# Shaping a nanobody interface against a YCII-related domain

The site considered here, on a YCII-related domain-containing protein from Bacteroidota, poses a problem of mixed chemistry. Leucines and a methionine lie among arginines, a glutamate and a glutamine, on a surface built from strands, helix and loops. A binder has to cover nonpolar carbon without stripping water from charged and polar groups to which it offers no partner.

The target sequence is: MRKLKLIWDFKGPDGKKTAEHHLIHLKEYVERKDFDFIASGVEAVSENHHLAFVAVEEANMIEVRDDLRPHRGQLWTKTD

The starting nanobody, a VHH of 123 residues, is: QVQLVESGGGLVQAGGSLRLSCTASGRTESLFGNAWFRQAPGKERDRVSAIGGLYDGIWYHDSVKGRFTISRDNAKNTVYLQMNSLKPEDTAVYYCAASLEFTYSTLAPFDYWGQGTQVTVSS

Predicted complex (target, then binder):
Amino acid sequence: MRKLKLIWDFKGPDGKKTAEHHLIHLKEYVERKDFDFIASGVEAVSENHHLAFVAVEEANMIEVRDDLRPHRGQLWTKTD
Amino acid sequence: QVQLVESGGGLVQAGGSLRLSCTASGRTESLFGNAWFRQAPGKERDRVSAIGGLYDGIWYHDSVKGRFTISRDNAKNTVYLQMNSLKPEDTAVYYCAASLEFTYSTLAPFDYWGQGTQVTVSS
């Protein structure tokens, strides 16, 4: 079963703060759900582009996608 | 890490049909979006159809809507393009492409490309 990284992008000078605030909401969501989440976090893409993410098992992706409406996703590999 | 191989091209009379296949090998679990492009001699490569995206979107160029159907068999790591009602204008080398990401749109950048298969439609 694949593991998926669901991503929200936040651009502009407030991108970091916005991504960090979004992560708080992601963690609250994770606590309400009965299934295990693999990871969550914030990453800098560049100075004016940050992302927030959650990593989920593929079996749970549709529920999380429909609840949280991420901008994009990719394979979760743990490595980088 | 991923190789794409197209097959199913050939010579067909106008009005006929062909089914193209694109089989992925290697680290295929990382692939989410797929597309078909085509390039006629002396012309730029054009997007024909795409499948994938975060919400399972399908897209067709207006010139092929109603005639071409894209589909995917994940168990076989294969993407198909069923081409019906073929016209001489459809003559081109057809390329398969694949992407490491899925989005709301099927227009994401493509990371891997096949070598192409020739489709020739005679009048």
């Amino acid at each position: 079963m694949r593991k998926l990284k669901l991503i929200w992008d936040f651009k502009g000078p407030d991108g970091k703060k916005t991504a960090e605030h979004h992560l708080i909401h992601l963690k609250e969501y994770v606590e309400r759900k009965d299934f295990d989440f693999i990871a969550s976090g914030v990453e800098a893409v560049s100075e004016n582009h940050h992302l927030a993410f959650v990593a989920v098992e593929e079996a749970n992706m549709i529920e999380v996608r429909d609840d949280l409406r991420p901008h994009r996703g990719q394979l979760w590999t743990k490595t980088d | 890490q991923v190789q794409l191989v197209e097959s199913g091209g050939g010579l067909v009379q106008a009005g006929g049909s062909l089914r193209l296949s694109c089989t992925a090998s290697g680290r295929t679990e990382s692939l989410f979006g797929n597309a078909w492009f085509r390039q006629a001699p002396g012309k730029e490569r054009d997007r024909v159809s795409a499948i994938g995206g975060l919400y399972d979107g399908i897209w067709y160029h207006d010139s092929v809507k109603g005639r071409f159907t894209i589909s995917r068999d994940n168990a076989k790591n294969t993407v198909y393009l069923q081409m019906n009602s073929l016209k001489p204008e459809d003559t081109a080398v057809y390329y398969c492409a694949a992407s490491l990401e899925f989005t709301y749109s099927t227009l994401a950048p493509f990371d891997y490309w096949g070598q192409g298969t020739q489709v020739t439609v005679s009048s």

Residues are numbered sequentially along each chain, not by an antibody convention. All structures and binding outcomes described here are computed rather than measured. Each variant is made from, and compared with, the best design so far, called the template.

## The CDR1 and CDR2 loops

Mutating serine 30 to aspartate in CDR1 gives a variant that ranks lower than the starting design. Neither molecule is placed reliably on the target, so contacts cannot explain the difference. The starting design remains the template.

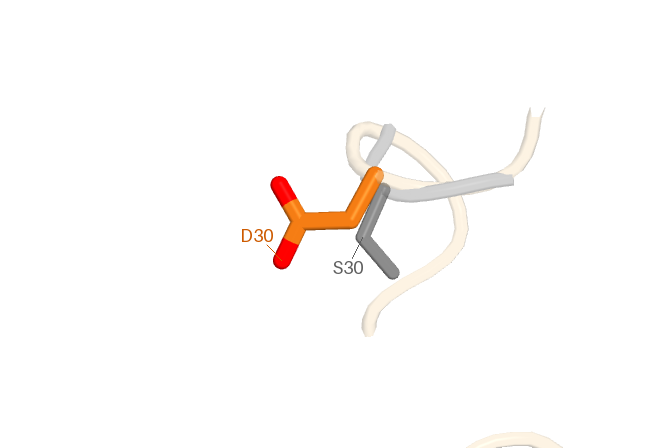
Serine 30 to aspartate, with the old binder laid onto the new pose, the old side chain gray and the new one orange; target residues, blue in other close-ups, are too distant to be drawn. Dashes in these pictures mark polar contacts in a single prediction; the text goes by what most predictions agree on, which may be fewer bonds.

For glycine 52 to phenylalanine in CDR2, the predicted effect is large and positive. The nanobody now adopts a credible binding position, although Phe52 itself makes no consistent contact with the target. The benefit may be indirect, since replacing a flexible glycine with a bulky residue could restrict the shape of the loop. This variant becomes the template.

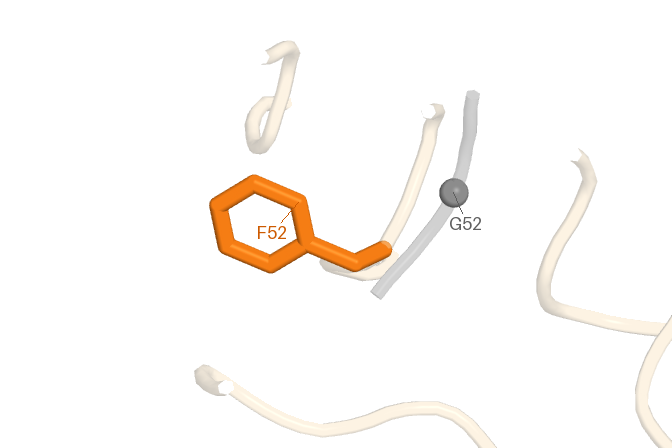
Glycine 52 to phenylalanine, with no target residue near enough to be drawn.

Changing phenylalanine 32 to tyrosine in CDR1 is expected to hurt severely. In the template, Phe32 rests against Arg2, Leu4, Gln74 and Leu75 of the target, whereas the variant has no dependable placement. Tyrosine adds only a hydroxyl, which suggests that this patch lacks either the room or a hydrogen-bonding partner for it.

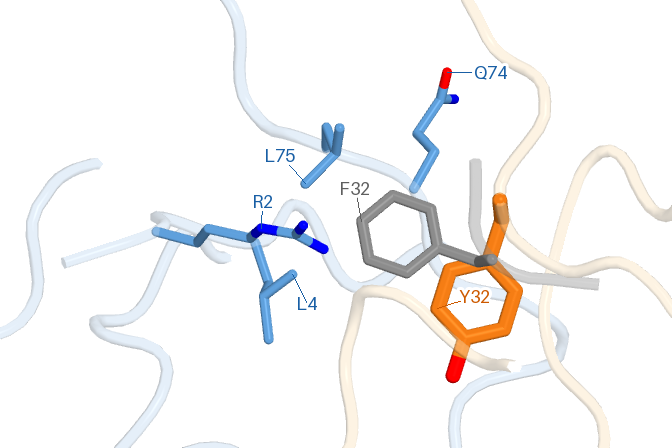
Phenylalanine 32 to tyrosine, beside target residues Arg2, Leu4, Gln74 and Leu75.

A variant combining glutamate 29 to serine and phenylalanine 32 to tyrosine in CDR1 with leucine 54 to phenylalanine in CDR2 ranks far lower. Before mutation, Glu29 grazes the target's Arg2 and Leu75, while Leu54 lies against Met61 and forms a backbone hydrogen bond to Arg65. Afterwards the complex is too uncertain to interpret. Tyr32 could account for the loss by itself, so the other mutations cannot be judged here.

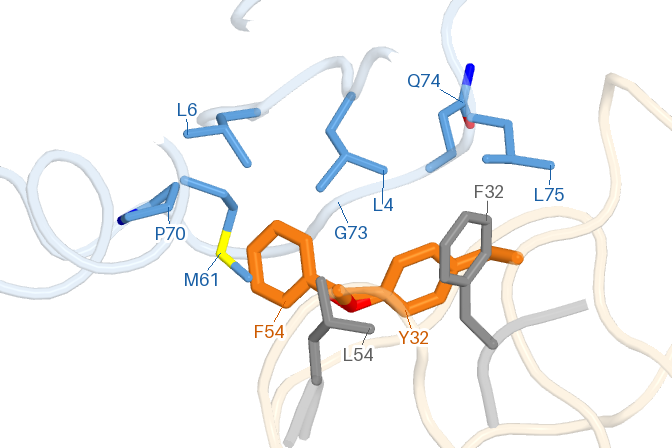
Leucine 54 to phenylalanine and phenylalanine 32 to tyrosine, with target residues including Leu4, Met61, Gln74 and Leu75.

When phenylalanine 32 to tyrosine and leucine 54 to phenylalanine are joined by leucine 100 to lysine in CDR3, the variant greatly underperforms in silico. The template's Leu100 only brushes the target strand from Gly73 to Leu75, and no trustworthy arrangement emerges to show what lysine does there. Tyr32 is again the likely cause, and the template is unchanged.

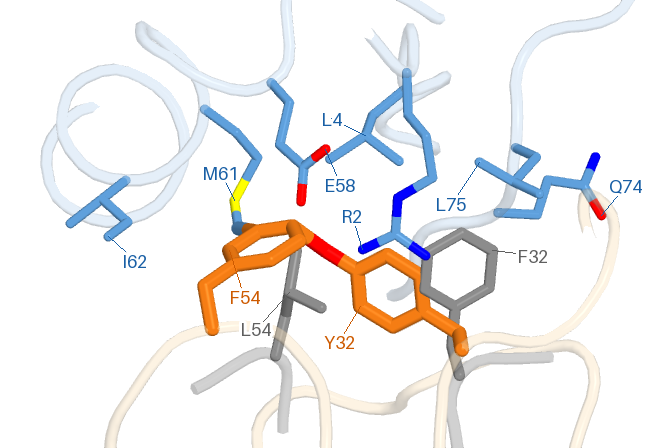
Phenylalanine 32 to tyrosine and leucine 54 to phenylalanine, with target residues including Arg2, Leu4, Glu58, Met61 and Leu75.

## The target helix and its surroundings

With glycine 53 to leucine in CDR2, leucine 54 to phenylalanine and leucine 100 to lysine, the variant outperforms the template in silico. Phe54 keeps the contact with the target's Met61 and the backbone hydrogen bond to Arg65, and it also reaches Leu4 and Glu58. Leu53, like the glycine before it, has no lasting contact, and Lys100 skims the same strand as Leu100. Elsewhere, the binder's Thr103 comes to lie against the target's Arg72.

The larger ring at position 54 plausibly spans the gap between helix and strand better than leucine, but no variant isolates its contribution. All three mutations pass into the new template.

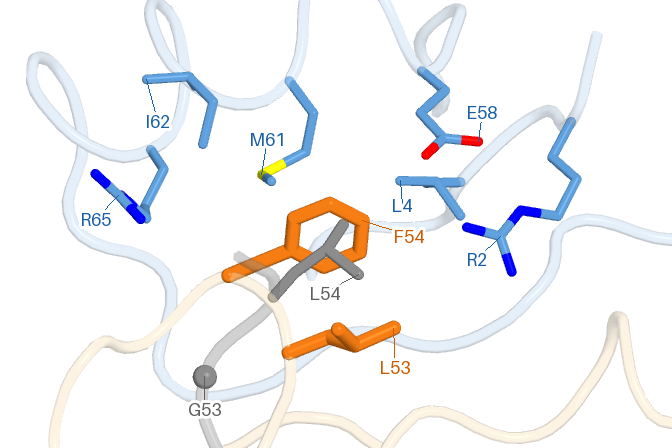
Leucine 54 to phenylalanine and glycine 53 to leucine, with target residues Arg2, Leu4, Glu58, Met61, Ile62 and Arg65.

On this template, phenylalanine 32 to tyrosine has a strongly negative predicted effect. Phe32 still covers the target's Arg2, Leu4, Gln74 and Leu75, and adding the hydroxyl again leaves the binding position unresolved. The changes in CDR2 and CDR3 have not made this spot more tolerant.

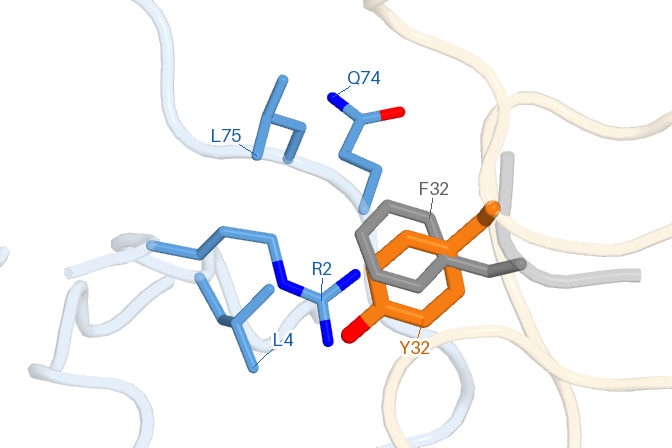
Phenylalanine 32 to tyrosine, among target residues Arg2, Leu4, Gln74 and Leu75.

Taken alone, glutamate 29 to serine leaves the ranking essentially unchanged. Both residues form a backbone hydrogen bond to the target's Arg2. Because that bond uses the main chain, the length and charge of the side chain appear to matter little. The template keeps Glu29.

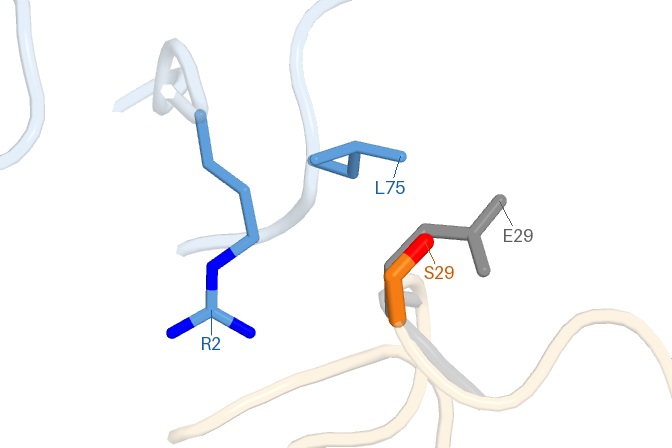
Glutamate 29 to serine, near target residues Arg2 and Leu75.

The predicted effect of tyrosine 55 to phenylalanine in CDR2 is about neutral. Tyr55 leans on the target's Arg65 and forms a hydrogen bond to the backbone of Pro70. Phe55 gives up that bond but keeps Arg65 and adds Arg72, while the binder's Phe102 gains contact with the target's Gln74. Either the hydroxyl contributes little or the new packing offsets its loss. Tyr55 is retained.

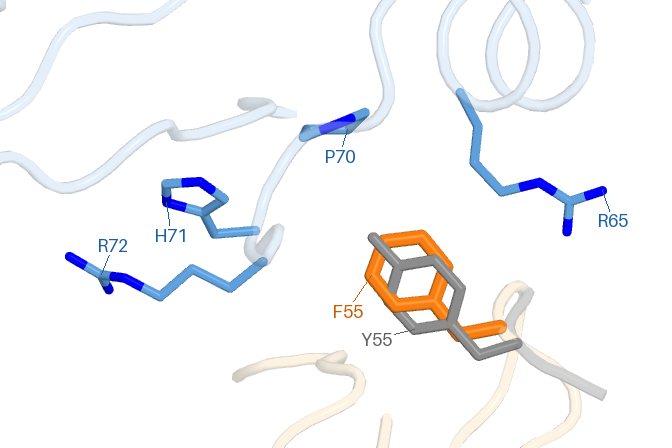
Tyrosine 55 to phenylalanine, with target residues Arg65, Pro70, His71 and Arg72.

## The target strands facing CDR1 and CDR3

Together, serine 30 to alanine in CDR1 and glutamate 101 to isoleucine and phenylalanine 102 to tyrosine in CDR3 are expected to hurt greatly. In the template, Ser30 lightly touches the target's Leu75, and Glu101 lies along Arg72 and forms a salt bridge with it. Phe102 sits against the target's Leu4, Leu6 and Gly73, sharing a hydrogen bond between main chains with Gly73.

The variant cannot be positioned with confidence. Isoleucine cannot form the salt bridge, and tyrosine would bring a hydroxyl into largely nonpolar surroundings, but the effects cannot be separated. None of the mutations is kept.

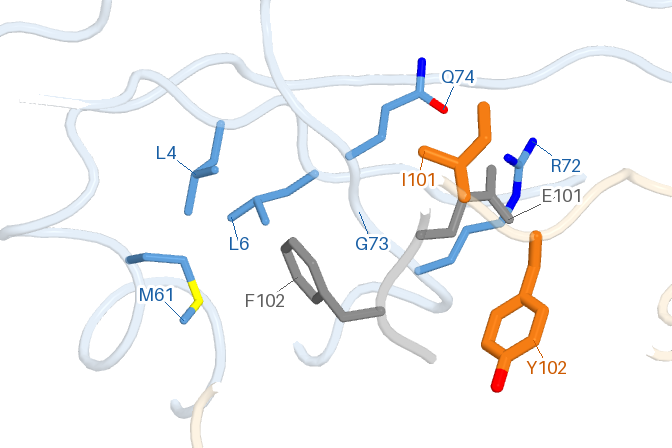
Phenylalanine 102 to tyrosine and glutamate 101 to isoleucine, with the variant laid onto the earlier design's pose beside target residues Leu4, Leu6, Met61, Arg72, Gly73 and Gln74.

A variant carrying phenylalanine 32 to leucine ranks far below the template. Leu32 still meets the target's Gln74 but no longer covers Arg2, Leu4 or Leu75. The rest of the interface shifts: the binder's Phe54 gains contact with Arg2 and its Glu101 forms a hydrogen bond to Gln74, while its Tyr55 loses the bond to Pro70 and its Phe102 leaves Leu4. Hydrophobicity alone seems insufficient at position 32, where the patch appears to need the breadth of a flat ring.

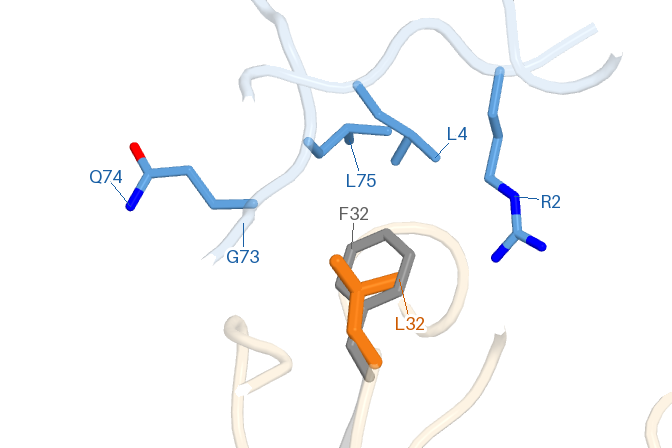
Phenylalanine 32 to leucine, with target residues Arg2, Leu4, Gly73, Gln74 and Leu75.

With phenylalanine 102 to leucine, the design underperforms in silico by a wide margin. The ring that lies against the target's Leu4, Leu6 and Gly73 is gone, and no reliable complex is predicted. Leucine could in principle make the same backbone bond to Gly73, so the size and shape of the ring probably hold this part of CDR3 in place.

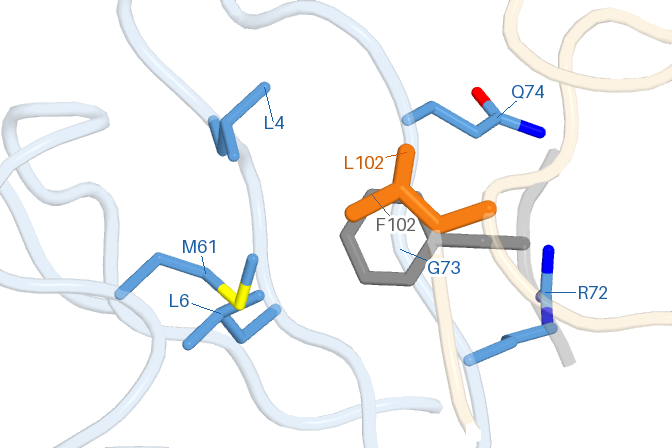
Phenylalanine 102 to leucine, with target residues Leu4, Leu6, Met61, Arg72, Gly73 and Gln74.

For leucine 31 to glutamate in CDR1, the predicted effect is sharply negative. Leu31 makes only glancing contact with the target's Arg2, and although glutamate might seem a natural partner for arginine, the variant has no settled position. So slight a contact does not explain the loss; Leu31 may instead support the conformation of its own loop.

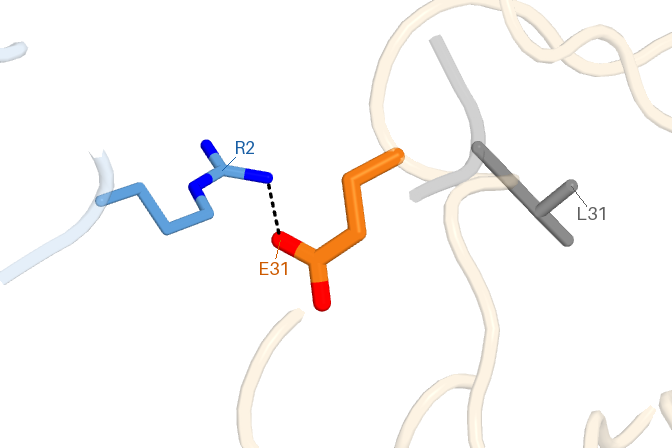
Leucine 31 to glutamate, near target residue Arg2.

Combining leucine 31 to isoleucine, phenylalanine 32 to histidine and tyrosine 55 to phenylalanine yields a variant that ranks far lower. Its placement is uncertain, so the template's contacts around the target's Arg2, Leu4 and Arg65 cannot be traced. Phe55 is neutral alone, which points toward CDR1. Histidine is smaller and more polar than phenylalanine, and isoleucine branches closer to the backbone than leucine; either could be responsible.

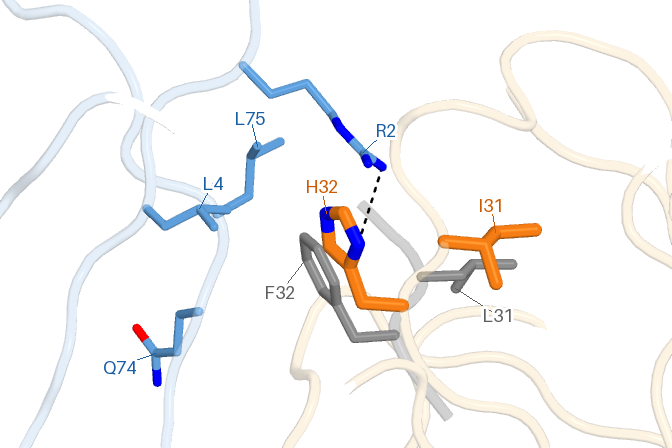
Phenylalanine 32 to histidine and leucine 31 to isoleucine, with target residues Arg2, Leu4, Gln74 and Leu75.

Within CDR3, glutamate 101 to lysine, phenylalanine 102 to tyrosine and threonine 103 to aspartate are jointly expected to hurt badly. In the template, Glu101 pairs with the target's Arg72, Phe102 covers the neighboring leucines, and Thr103 both touches Arg72 and forms a hydrogen bond to the backbone of His71. The variant yields no convincing complex. Lysine would put like charges together at Arg72, though the added hydroxyl or carboxylate may also contribute. The template stands.

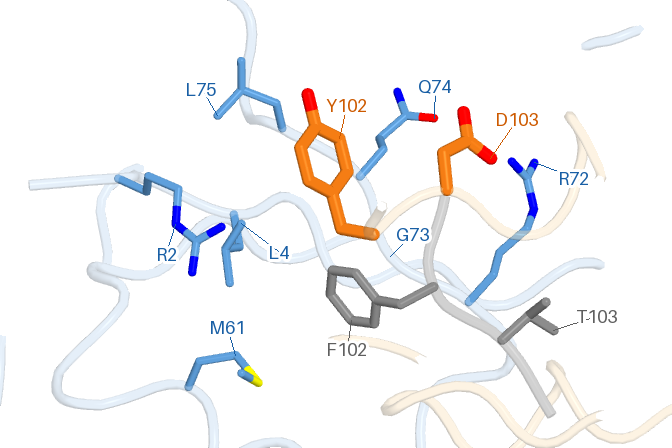
Phenylalanine 102 to tyrosine and threonine 103 to aspartate, with target residues including Leu4, Met61, Arg72, Gly73 and Gln74.

## Aromatic positions across the binding loops

Mutating tyrosine 104 to proline in CDR3 is expected to help. Tyr104 rests on the target's His71, which Pro104 scarcely reaches. However, the binder's Phe102 now extends its packing to the target's Met61 and Gln74, while Tyr55 loses its hydrogen bond to the target's Pro70. Proline restricts backbone rotation and may favor a loop shape that seats Phe102 more fully. This variant becomes the template.

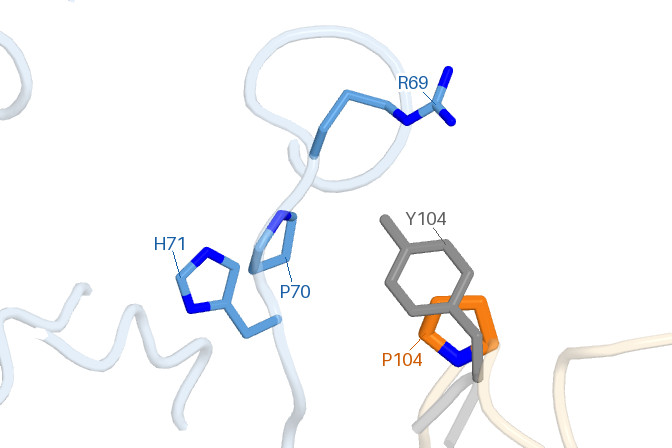
Tyrosine 104 to proline, with target residues Arg69, Pro70 and His71.

The variant with tyrosine 55 to aspartate underperforms heavily in silico. Tyr55 lies against the target's Arg65, whereas Asp55 holds no persistent contact despite its complementary charge. Since phenylalanine is tolerated here, the useful feature is probably a ring that can reach the arginine and lie along it. Tyr55 stays.

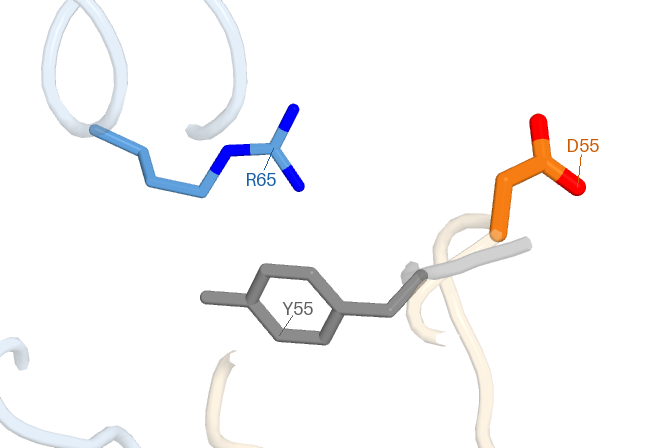
Tyrosine 55 to aspartate, near target residue Arg65.

Introduced alongside Pro104, phenylalanine 32 to tyrosine ranks far lower than the template. The packing of Phe32 against the target's Arg2, Leu4, Gln74 and Leu75 gives way to an ill-defined complex. The same result on different templates suggests that the intolerance is local, and the mutation is discarded.

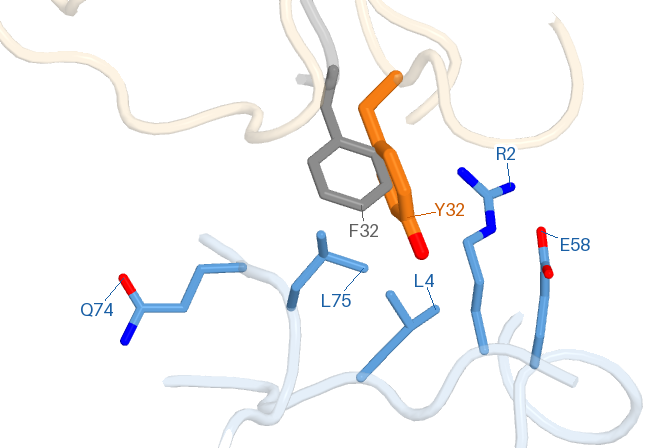
Phenylalanine 32 to tyrosine, with target residues Arg2, Leu4, Glu58, Gln74 and Leu75.

## The assembled interface

The best design overall is: QVQLVESGGGLVQAGGSLRLSCTASGRTESLFGNAWFRQAPGKERDRVSAIFLFYDGIWYHDSVKGRFTISRDNAKNTVYLQMNSLKPEDTAVYYCAASKEFTPSTLAPFDYWGQGTQVTVSS

It carries glycine 52 to phenylalanine, glycine 53 to leucine, leucine 54 to phenylalanine, leucine 100 to lysine and tyrosine 104 to proline. It ranks far above the starting nanobody, although its interface is predicted with only moderate confidence.

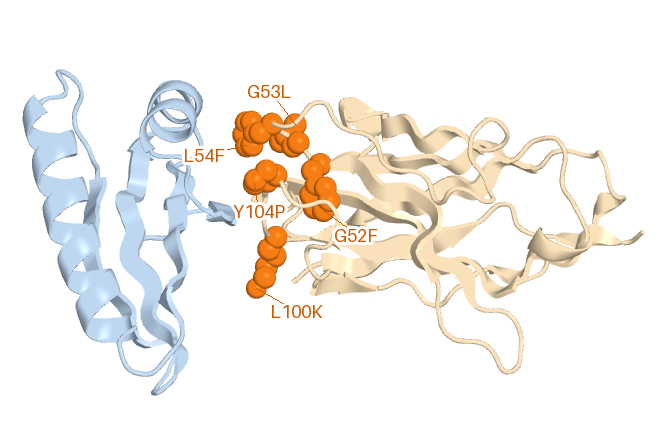
The whole final complex, with the target pale blue, the binder pale orange and the side chains that differ from the start as orange spheres.

The predictions favor a binder that covers the surface around the target's Leu4 with phenyl rings from all three loops: Phe32 toward Arg2, Gln74 and Leu75, Phe102 toward Leu6, Met61 and Gly73, and Phe54 toward Glu58 and Met61. Single mutations support Phe32 and Phe102, whereas Phe54 is supported only in combination. Position 55 appears to need an aromatic ring, tyrosine or phenylalanine, against the target's Arg65.

Around these rings, the modelled interface pairs Glu101 with the target's Arg72 and bonds Thr103 to the backbone of His71, with further hydrogen bonds from the binder's main chain at positions 29, 54 and 102. The predictions also favor Phe52 and Pro104, which make little or no contact and probably act by shaping their loops.

They disfavor tyrosine or leucine at position 32, leucine at position 102, and acidic replacements for Leu31 or Tyr55, even with a target arginine nearby. Histidine at position 32, tyrosine at position 102 and loss of the Glu101 salt bridge are also best avoided, though the evidence against them comes only from combined mutations.